# Substitutions in a nanobody against a Psychrobacter DUF3168 protein

The target is a DUF3168 domain-containing protein from Psychrobacter, possibly just one domain of it. The site spans its N-terminal helix, a following strand and loop, a short second helix, and neighbouring strand and C-terminal residues.

Target sequence: MDASKLIKSVLDPIVAGRVYPLKVPETAAAIVKGKPYIVYTPITSIDITTDDGHTGHERVPIQIDVYATTYGEANDTMKLALKQISNNIEGAAFDGRSPFPDPDLYRQTADIRIWGTIF

Starting nanobody (VHH): QVQLVESGGGLVQAGGSLRLSCTASGYGYDILDNAWYRQAPGKERELVAAILGTDDPYYADSVKGRFTISRDNTKNTVSLQMDSLKPEDTAVYYCNAVMLKSGYFGYFEFWGQGTQVTVSS

This is the structural model for those sequences.
């Protein structure tokens, strides 16, 4: 399973498809203002994908970032995102979450691991 | 390789209509977002309309109520219906698409070559 497409498909309903790998595209940047959006990033430098080694899939570590104009909206959107992942991605594991300072927006970040590939 | 092919531009009298179309080609790509931009001589390129994911369409204030963006994902085509055209709408119109490709983490952004729209008074 392509981890990038899986994460996007699972999270799209929460934010009307404002879910992007790595960064918000230039085309979208002005339009997403004032609305919550999600960016997800693989963490390929961490060797946690080998905890089984023989399953035919990798455990892909992914950072989920939710951005919003208020702390409450960022927090609520992240709660929904983690629930969506838990409900729709079998075997997903959660490593934690925290707010992250950003000068212009409120940001929540969470680390997850899912089955898939990043290549 | 992805190509965006625009069509439908041309010369039209003020008050008239044109429909622009943009078809994406590229095996293994899924479209995330589509947009139309325009650039008039001596002006900066500006966003005209967009569909981001499944969100409601976005329109610039200058075209709201007159232009309609639509997308046919089965044909990888985005269209811009332009009604009640004004001389101020004269510009080169560019199609833009943001896509995912299987086996890659990240998105790709592509631009068409542009199609001229000229609205005479």
């Amino acid at each position: 399973m392509d981890a990038s497409k899986l994460i996007k498909s699972v999270l799209d309903p929460i934010v009307a498809g404002r879910v992007y790998p790595l960064k918000v595209p230039e085309t979208a940047a002005a339009i997403v203002k004032g609305k919550p959006y999600i960016v997800y990033t693989p963490i390929t430098s961490i060797d946690i994908t080998t905890d089984d080694g023989h399953t035919g899939h990798e455990r892909v570590p992914i950072q989920i970032d939710v951005y919003a104009t208020t702390y409450g909206e960022a927090n609520d959107t992240m709660k929904l995102a983690l629930k969506q992942i838990s409900n729709n991605i079998e075997g997903a594991a959660f490593d934690g979450r925290s707010p992250f300072p950003d000068p212009d927006l409120y940001r929540q970040t969470a680390d997850i691991r899912i089955w898939g590939t990043i290549f | 390789q992805v190509q965006l092919v625009e069509s439908g531009g041309g010369l039209v009298q003020a008050g008239g209509s044109l429909r622009l179309s943009c078809t994406a080609s590229g095996y293994g790509y899924d479209i995330l977002d589509n947009a139309w931009y325009r650039q008039a001589p001596g002006k900066e390129r500006e966003l005209v309309a967009a569909i981001l994911g499944t969100d409601d369409p976005y329109y610039a204030d200058s075209v709201k109520g007159r232009f309609t963006i639509s997308r046919d994902n089965t044909k990888n085509t985005v269209s811009l219906q332009m009604d009640s055209l004004k001389p101020e709408d004269t510009a080169v119109y560019y199609c833009n698409a943001v896509m995912l490709k299987s086996g890659y983490f990240g998105y790709f952004e592509f631009w068409g070559q542009g199609t001229q729209v000229t609205v005479s008074s």

Numbering is sequential along each chain and follows no antibody scheme. Every structure and binding change here is a computational prediction, unconfirmed by measurement. Each variant is built from and compared with the working design, the best so far, which is initially the starting nanobody.

## 1. p.Gly28Tyr and p.Tyr107Asp

Binder Gly28 in CDR1 grazes target Lys5, while Tyr107 in CDR3 lies against target Pro21, Lys23, Val24 and Pro25. In the model, does this pair tighten or loosen the complex?

Result: It loosens the modelled complex greatly, leaving no reliable pose. Aspartate probably suits the proline-rich patch poorly, but either substitution could be responsible.

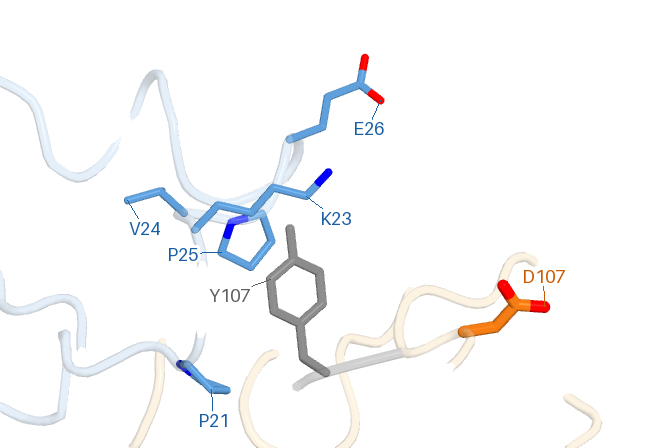
Close-up of p.Tyr107Asp, overlaid on the earlier pose near target Pro21 and Lys23 to Glu26, with the old side chain gray, the new one orange and target residues blue. Throughout, dashed lines are the polar contacts of just the one model drawn; only those that persist from model to model count as bonds in the text.

## 2. p.Tyr107Leu

Here leucine alone replaces the binder ring resting on target Pro21 and Lys23 to Pro25. Is this variant predicted to be a stronger binder?

Result: No, it is predicted to be far weaker, and cannot be placed with confidence. Hydrophobicity alone seems insufficient, perhaps because prolines stack well against flat aromatic faces.

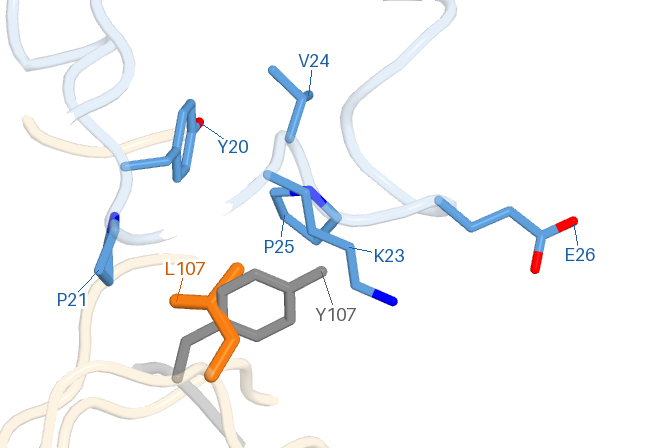
Close-up of p.Tyr107Leu with target Tyr20, Pro21 and Lys23 to Glu26.

## 3. p.Gly103Met and p.Glu109Ala

In CDR3, the backbone of binder Gly103 hydrogen-bonds to target Asp2, and Glu109 hydrogen-bonds to target Thr27. Is this variant worth synthesizing for tighter binding?

Result: No, it is expected to bind much worse, and has no dependable pose. Methionine may constrain the loop, and alanine cannot make glutamate's hydrogen bond; their effects cannot be separated.

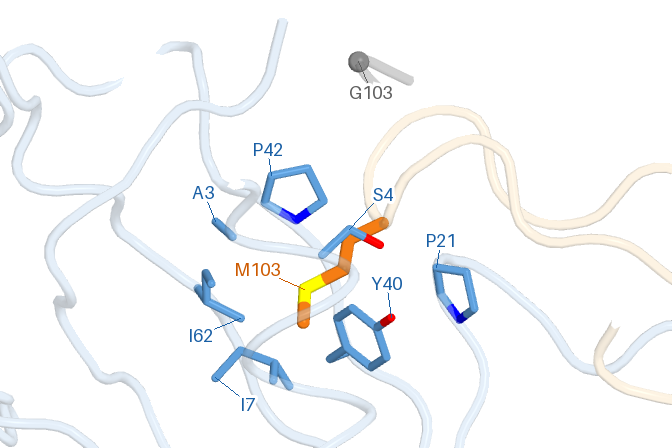
Close-up of p.Gly103Met, overlaid on the earlier pose near target Ser4, Pro21, Tyr40 and Pro42.

## 4. p.Asp33Tyr

Binder Asp33 in CDR1 sits against target Tyr20 and hydrogen-bonds to it. Would tyrosine here be a step backward?

Result: Yes, predicted binding worsens sharply, and no trustworthy arrangement emerges. The bulky ring probably cannot fit where the short carboxylate meets target Tyr20.

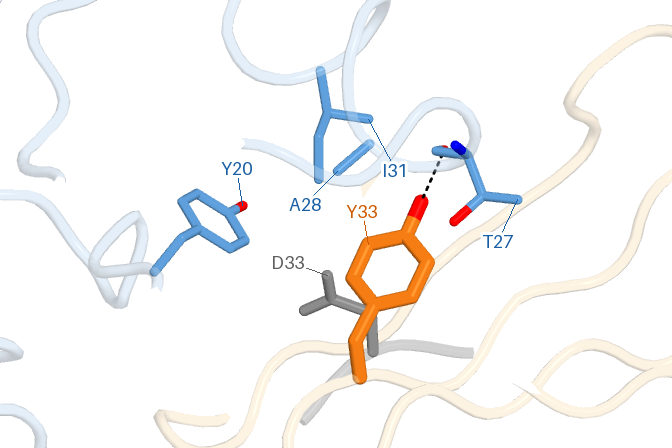
Close-up of p.Asp33Tyr with target Tyr20, Thr27, Ala28 and Ile31.

## 5. p.Asp55Leu and p.Phe105Pro

Binder Asp55 in CDR2 contacts target Ala16 and forms salt bridges with target Arg18 and Lys35. Binder Phe105 in CDR3 nestles among target Ser4, Pro21, Leu22, Tyr40, Thr41, Pro42 and Ile118. Is the pair favourable or unfavourable for binding?

Result: Strongly unfavourable in the prediction, with the pose left uncertain. Removing both a charge and a pocket-filling ring could explain this, though their shares are unknown.

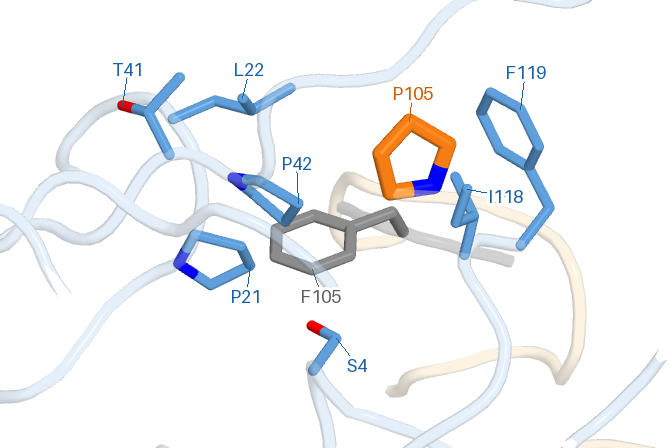
Close-up of p.Phe105Pro with target Ser4, Pro21, Leu22, Pro42 and Ile118.

## 6. p.Glu109Lys

This substitution reverses the charge of binder Glu109, which hydrogen-bonds to target Thr27. Does it weaken or strengthen the association?

Result: It weakens the predicted association. The lysine only brushes target Glu26, and binder Tyr107 loses contact with target Val24. Lysine cannot accept a hydrogen bond as glutamate does, which probably accounts for the loss.

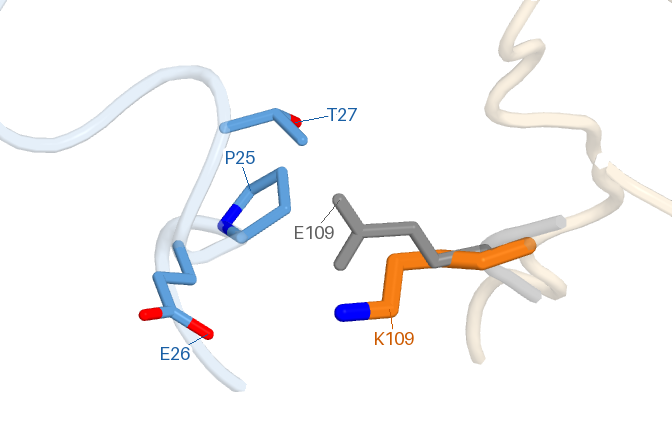
Close-up of p.Glu109Lys with target Pro25, Glu26 and Thr27.

## 7. p.Ser102Arg

Binder Ser102 in CDR3 hydrogen-bonds to target Lys5. In the model, does arginine here tighten or loosen the complex?

Result: It loosens the modelled complex, although binder framework residue Tyr37 gains a hydrogen bond to target Thr27. The arginine gives up the bond to target Lys5 and scarcely reaches target Asp2. A positive charge beside that lysine is probably unwelcome.

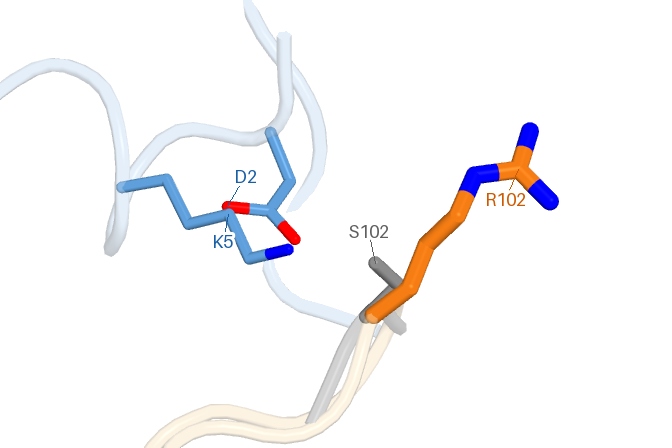
Close-up of p.Ser102Arg with target Asp2 and Lys5.

## 8. p.Phe105Tyr

This adds a hydroxyl to the binder ring enclosed by target residues including Pro21, Leu22, Pro42 and Ile118. Is the variant predicted to be a stronger binder?

Result: No, it is predicted to be much weaker, with no convincing placement. The largely nonpolar pocket may offer the hydroxyl neither room nor a partner.

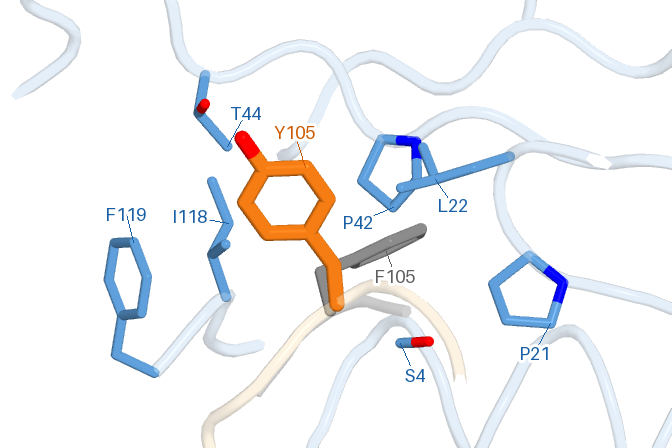
Close-up of p.Phe105Tyr with target Ser4, Pro21, Leu22, Pro42 and Ile118.

## 9. p.Phe105Met

A flexible nonpolar chain now replaces the same binder ring in the pocket around target Leu22 and Pro42. Is this variant worth making for tighter binding?

Result: No, it is expected to bind worse. Methionine keeps target Pro42 and Ile118 and adds Phe119, but loses Ser4, Pro21, Leu22, Tyr40 and Thr41. It apparently suits the pocket's chemistry without filling its shape.

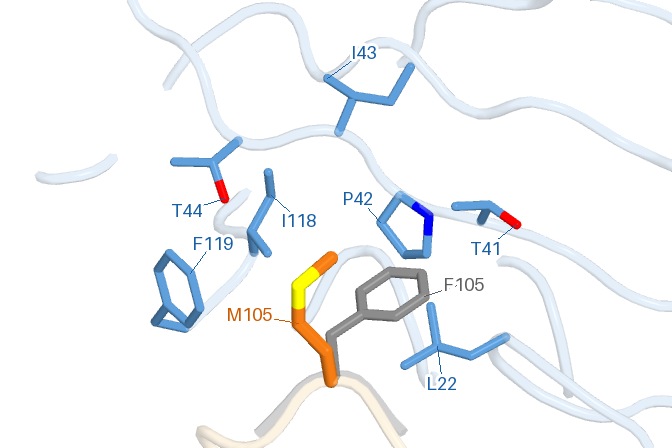
Close-up of p.Phe105Met with target Leu22, Pro42, Ile118 and Phe119.

## 10. p.Tyr107Trp

Binder Tyr107 covers target Pro21, Lys23, Val24 and Pro25. Would tryptophan here be a step backward?

Result: No, it is a predicted step forward, and this variant becomes the working design. Tryptophan rests on target Pro21, Lys23 and Pro25 and hydrogen-bonds to the backbone of Pro21 and Lys23. Binder Leu32 also gains contact with target Tyr20. The indole probably helps by combining a broad face with an NH donor.

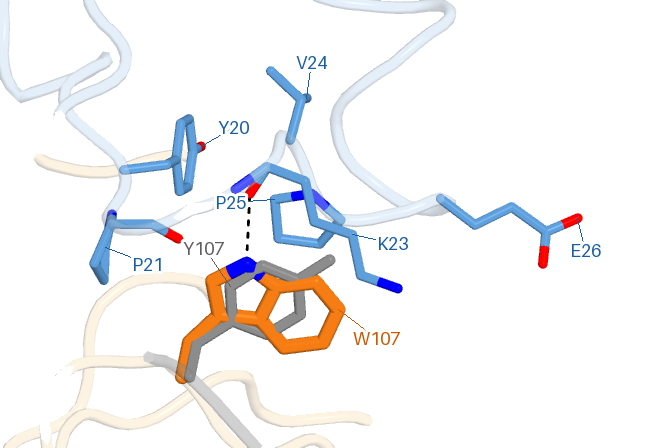
Close-up of p.Tyr107Trp with target Tyr20, Pro21 and Lys23 to Glu26.

## 11. p.Trp107Gln

Binder Trp107 both covers the target's Pro21 to Pro25 stretch and hydrogen-bonds to its backbone. Is glutamine here favourable or unfavourable?

Result: Very unfavourable for computed binding. Glutamine keeps the hydrogen bonds and proline contacts but no longer packs against target Lys23. Binder Asp33 and Phe105 also lose some packing, while Gly103 gains a backbone bond to target Phe119. Hydrogen bonding apparently cannot make up for the missing aromatic surface.

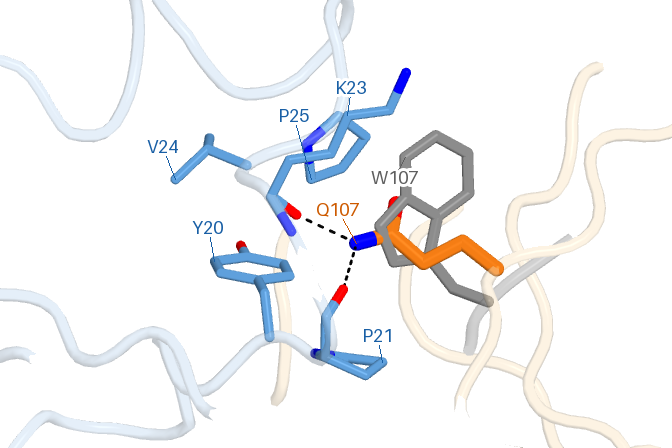
Close-up of p.Trp107Gln with target Tyr20, Pro21 and Lys23 to Pro25.

## 12. p.Phe105Leu and p.Trp107Ile

Binder Phe105 fills its pocket, now also reaching target Ile62, and Trp107 lies on target Pro21, Lys23 and Pro25. Does making both aliphatic weaken or strengthen the association?

Result: It weakens the predicted association greatly. Leucine retains only target Leu22 and Pro42. Isoleucine touches target Tyr20, Pro21, Lys23 and Pro25 but makes no hydrogen bonds. Both smaller side chains plausibly contribute to the loss.

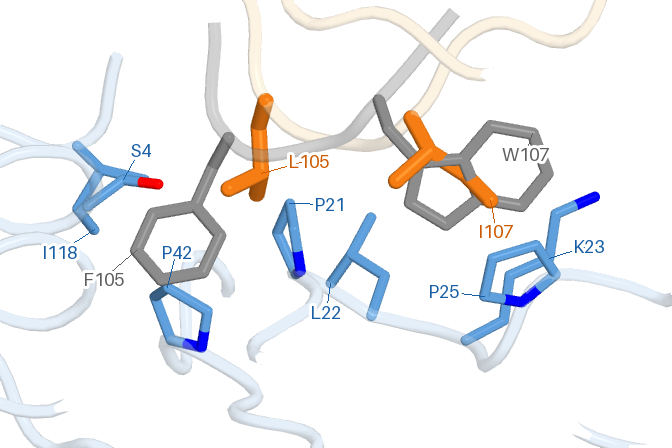
Close-up of p.Phe105Leu and p.Trp107Ile with target Pro21, Leu22, Lys23, Pro25 and Pro42.

## 13. p.Leu100Phe and p.Gly103Asp

In CDR3, binder Leu100 touches target Lys5, Lys8 and Pro21, and the Gly103 backbone bonds to target Asp2. In the model, does this pair tighten or loosen the complex?

Result: It loosens the modelled complex. Phenylalanine adds contact with target Ser4, and aspartate meets target Phe119, but the hydrogen bonds from binder positions 102 and 103 to target Lys5 and Asp2 disappear. Either substitution might shift the loop.

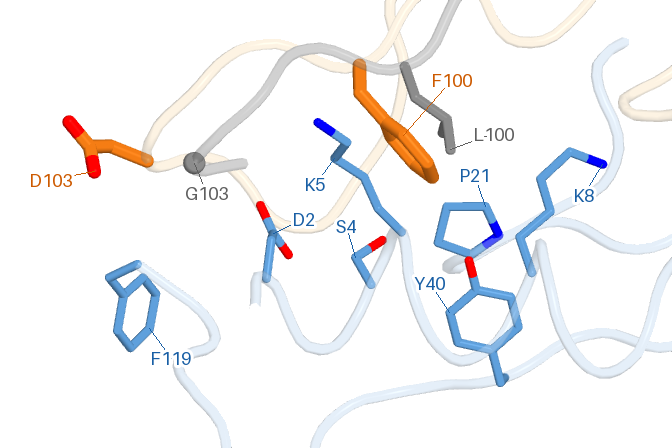
Close-up of p.Leu100Phe and p.Gly103Asp with target Asp2, Ser4, Lys5, Lys8, Pro21 and Phe119.

## 14. p.Leu52Thr and p.Ser102Asp

Binder Leu52 in CDR2 leans on target Ala28 and Ile31, and binder Ser102 hydrogen-bonds to target Lys5. Is this variant predicted to be a stronger binder?

Result: Yes, it is predicted to be stronger, and both substitutions enter the working design. Threonine hydrogen-bonds to the target Ala16 backbone and touches Gly17. Aspartate forms a salt bridge with target Lys5, despite the like charge of nearby target Asp2.

CDR2 contacts also shift: binder Ala50 meets target Ile31, Thr54 meets target Asp12 but loses a backbone bond to Ala16, and binder Asp55 loses its salt bridges. The new polar contacts may outweigh these losses, but neither substitution can be credited alone.

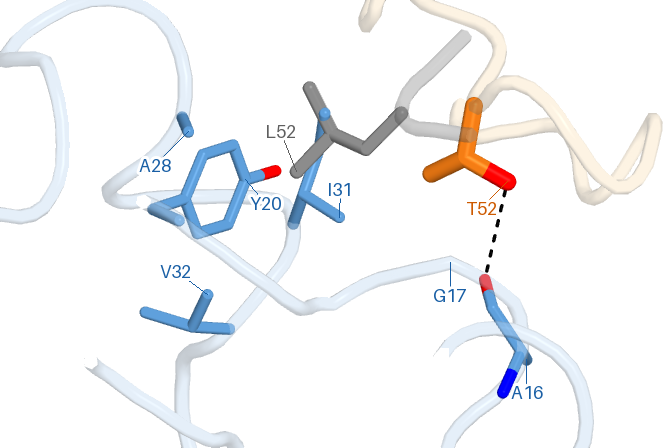
Close-up of p.Leu52Thr with target Ala16, Gly17, Ala28 and Ile31.

## 15. p.Tyr29Val

Binder Tyr29 in CDR1 has only marginal contact with target Lys5. Is a valine variant worth synthesizing for tighter binding?

Result: No, it is expected to bind worse. Valine makes no lasting target contact. CDR3 contacts rearrange, with some gained, while binder Val98 leaves target Pro25 and Phe105 loses its bond to target Ser4 and contact with Thr41. Direct contacts at position 29 do not explain this; tyrosine may support the binder's loops.

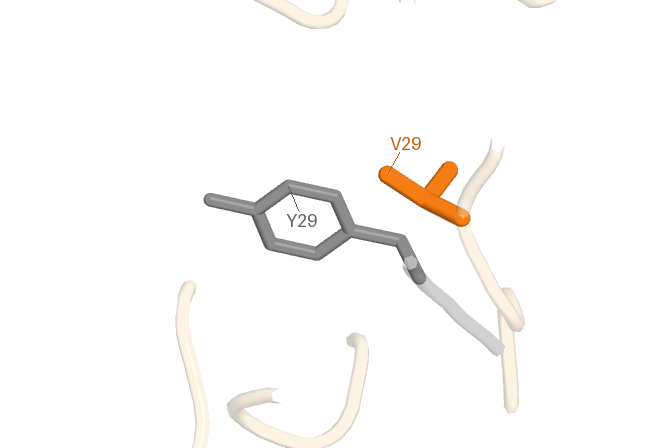
Close-up of p.Tyr29Val, with no target residue near enough to be drawn.

## 16. p.Thr54Tyr

Binder Thr54 in CDR2 touches target Asp12 and Ala16 and hydrogen-bonds to the backbone of Ala16 and Gly17. Would tyrosine here be a step backward?

Result: No, predicted binding improves, and the working design takes on this substitution. The ring gives up those bonds but spreads across target Asp12, Pro13, Ala16 and Gly17. Binder Asp56 gains salt bridges with target Arg18 and Lys35. Broader packing and the new charge pairing probably both help.

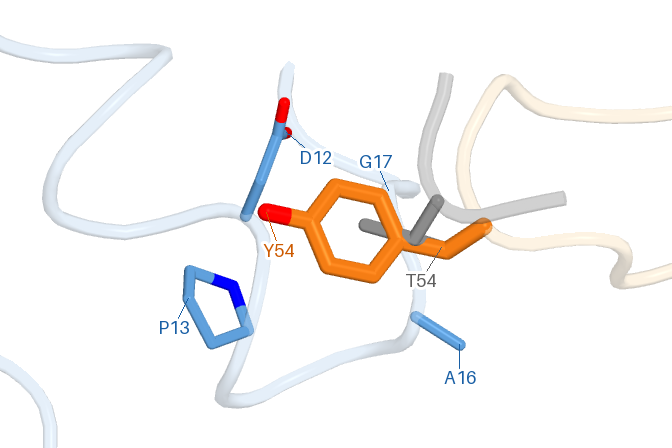
Close-up of p.Thr54Tyr with target Asp12, Pro13, Ala16 and Gly17.

## 17. p.Asp30Thr

Binder Asp30 in CDR1 lies against target Lys5 and forms a salt bridge with it. Is threonine here favourable or unfavourable?

Result: Neither; it looks neutral in the prediction, and the working design keeps aspartate. Threonine only skims target Lys5, and binder Gly28 loses its backbone bond to that lysine. These contacts may be dispensable because binder Asp102 also pairs with it.

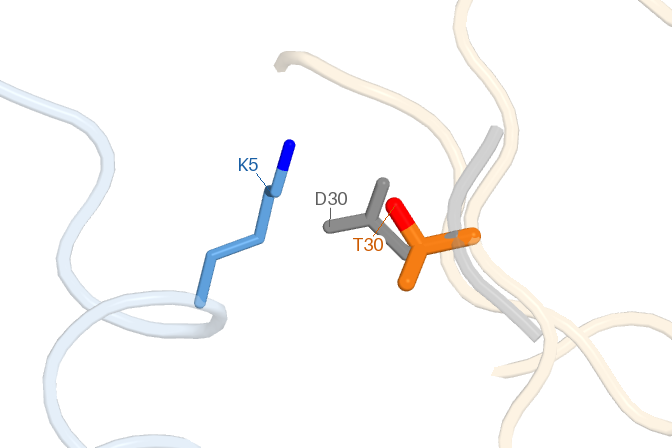
Close-up of p.Asp30Thr with target Lys5.

## 18. p.Tyr104Ser

Binder Tyr104 in CDR3 makes glancing contact with target Ser4. Does serine here weaken or strengthen the association?

Result: Neither; predicted binding is about the same, and the working design keeps tyrosine. Serine just brushes target Asp2 and Ser4, suggesting that this side chain contributes little to the interface.

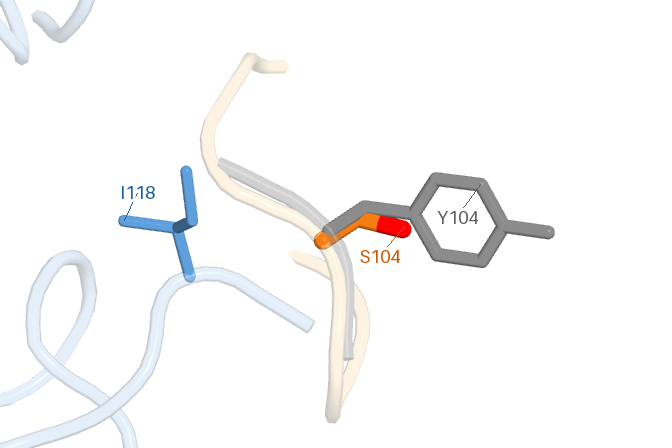
Close-up of p.Tyr104Ser with target Ile118.

## 19. p.Asp33Lys

Binder Asp33 still sits against target Tyr20 and hydrogen-bonds to it. In the model, does lysine here tighten or loosen the complex?

Result: It loosens the modelled complex severely, and no credible pose remains. Together with p.Asp33Tyr, this suggests that the position needs a compact hydrogen-bond acceptor.

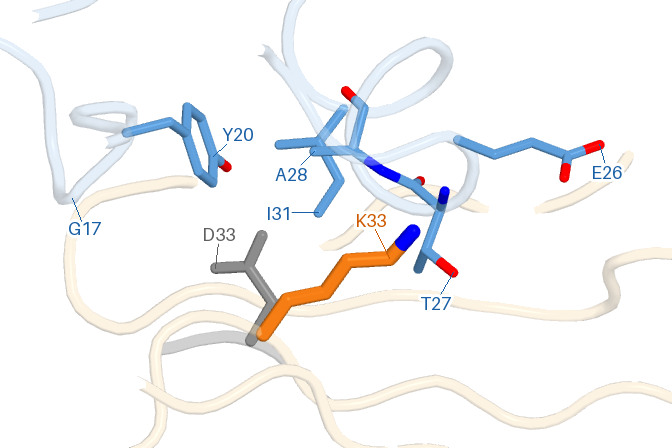
Close-up of p.Asp33Lys, overlaid on the earlier pose near target Tyr20, Thr27, Ala28 and Ile31.

## The final design

The best design is variant 16, which carries p.Leu52Thr, p.Thr54Tyr, p.Ser102Asp and p.Tyr107Trp. It is predicted to bind far better than the starting nanobody, and its interface is modelled with confidence.

Final sequence: QVQLVESGGGLVQAGGSLRLSCTASGYGYDILDNAWYRQAPGKERELVAAITGYDDPYYADSVKGRFTISRDNTKNTVSLQMDSLKPEDTAVYYCNAVMLKDGYFGWFEFWGQGTQVTVSS

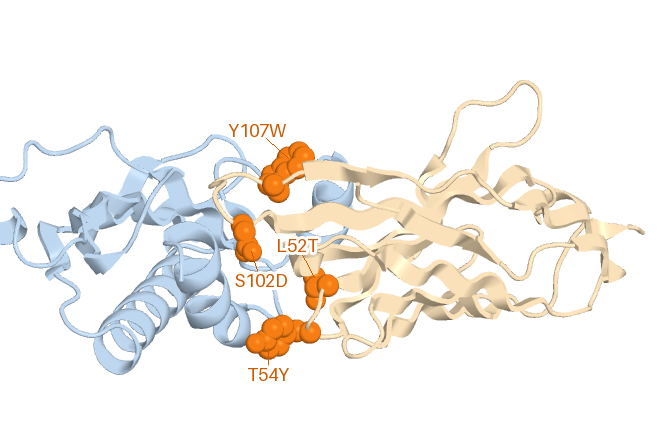
The whole final complex, with the target pale blue, the binder pale orange and side chains that differ from the start as orange spheres.

## What this target wants from a binder

The predictions favor an interface built on two CDR3 aromatics. Binder position 105 prefers phenylalanine in the pocket around target Pro21, Leu22, Tyr40, Pro42 and Ile118, where even tyrosine or methionine fares worse. Binder position 107 prefers tryptophan, which covers target Pro21, Lys23 and Pro25 while hydrogen-bonding to the backbone there.

Around these, the predictions favor aspartate at binder position 33 facing target Tyr20, and tyrosine at 54 over target Asp12 to Gly17, with binder Asp56 pairing with target Arg18 and Lys35. Binder Thr52 at the target Ala16 backbone and Asp102 at target Lys5 are supported only as a pair. Binder Tyr29 is worth keeping despite its minimal contact, whereas positions 30 and 104 tolerate the small polar replacements tried.

The predictions argue against a positive charge at binder position 33, 102 or 109, extra bulk at 33, and the loss of either aromatic ring at 105 or 107.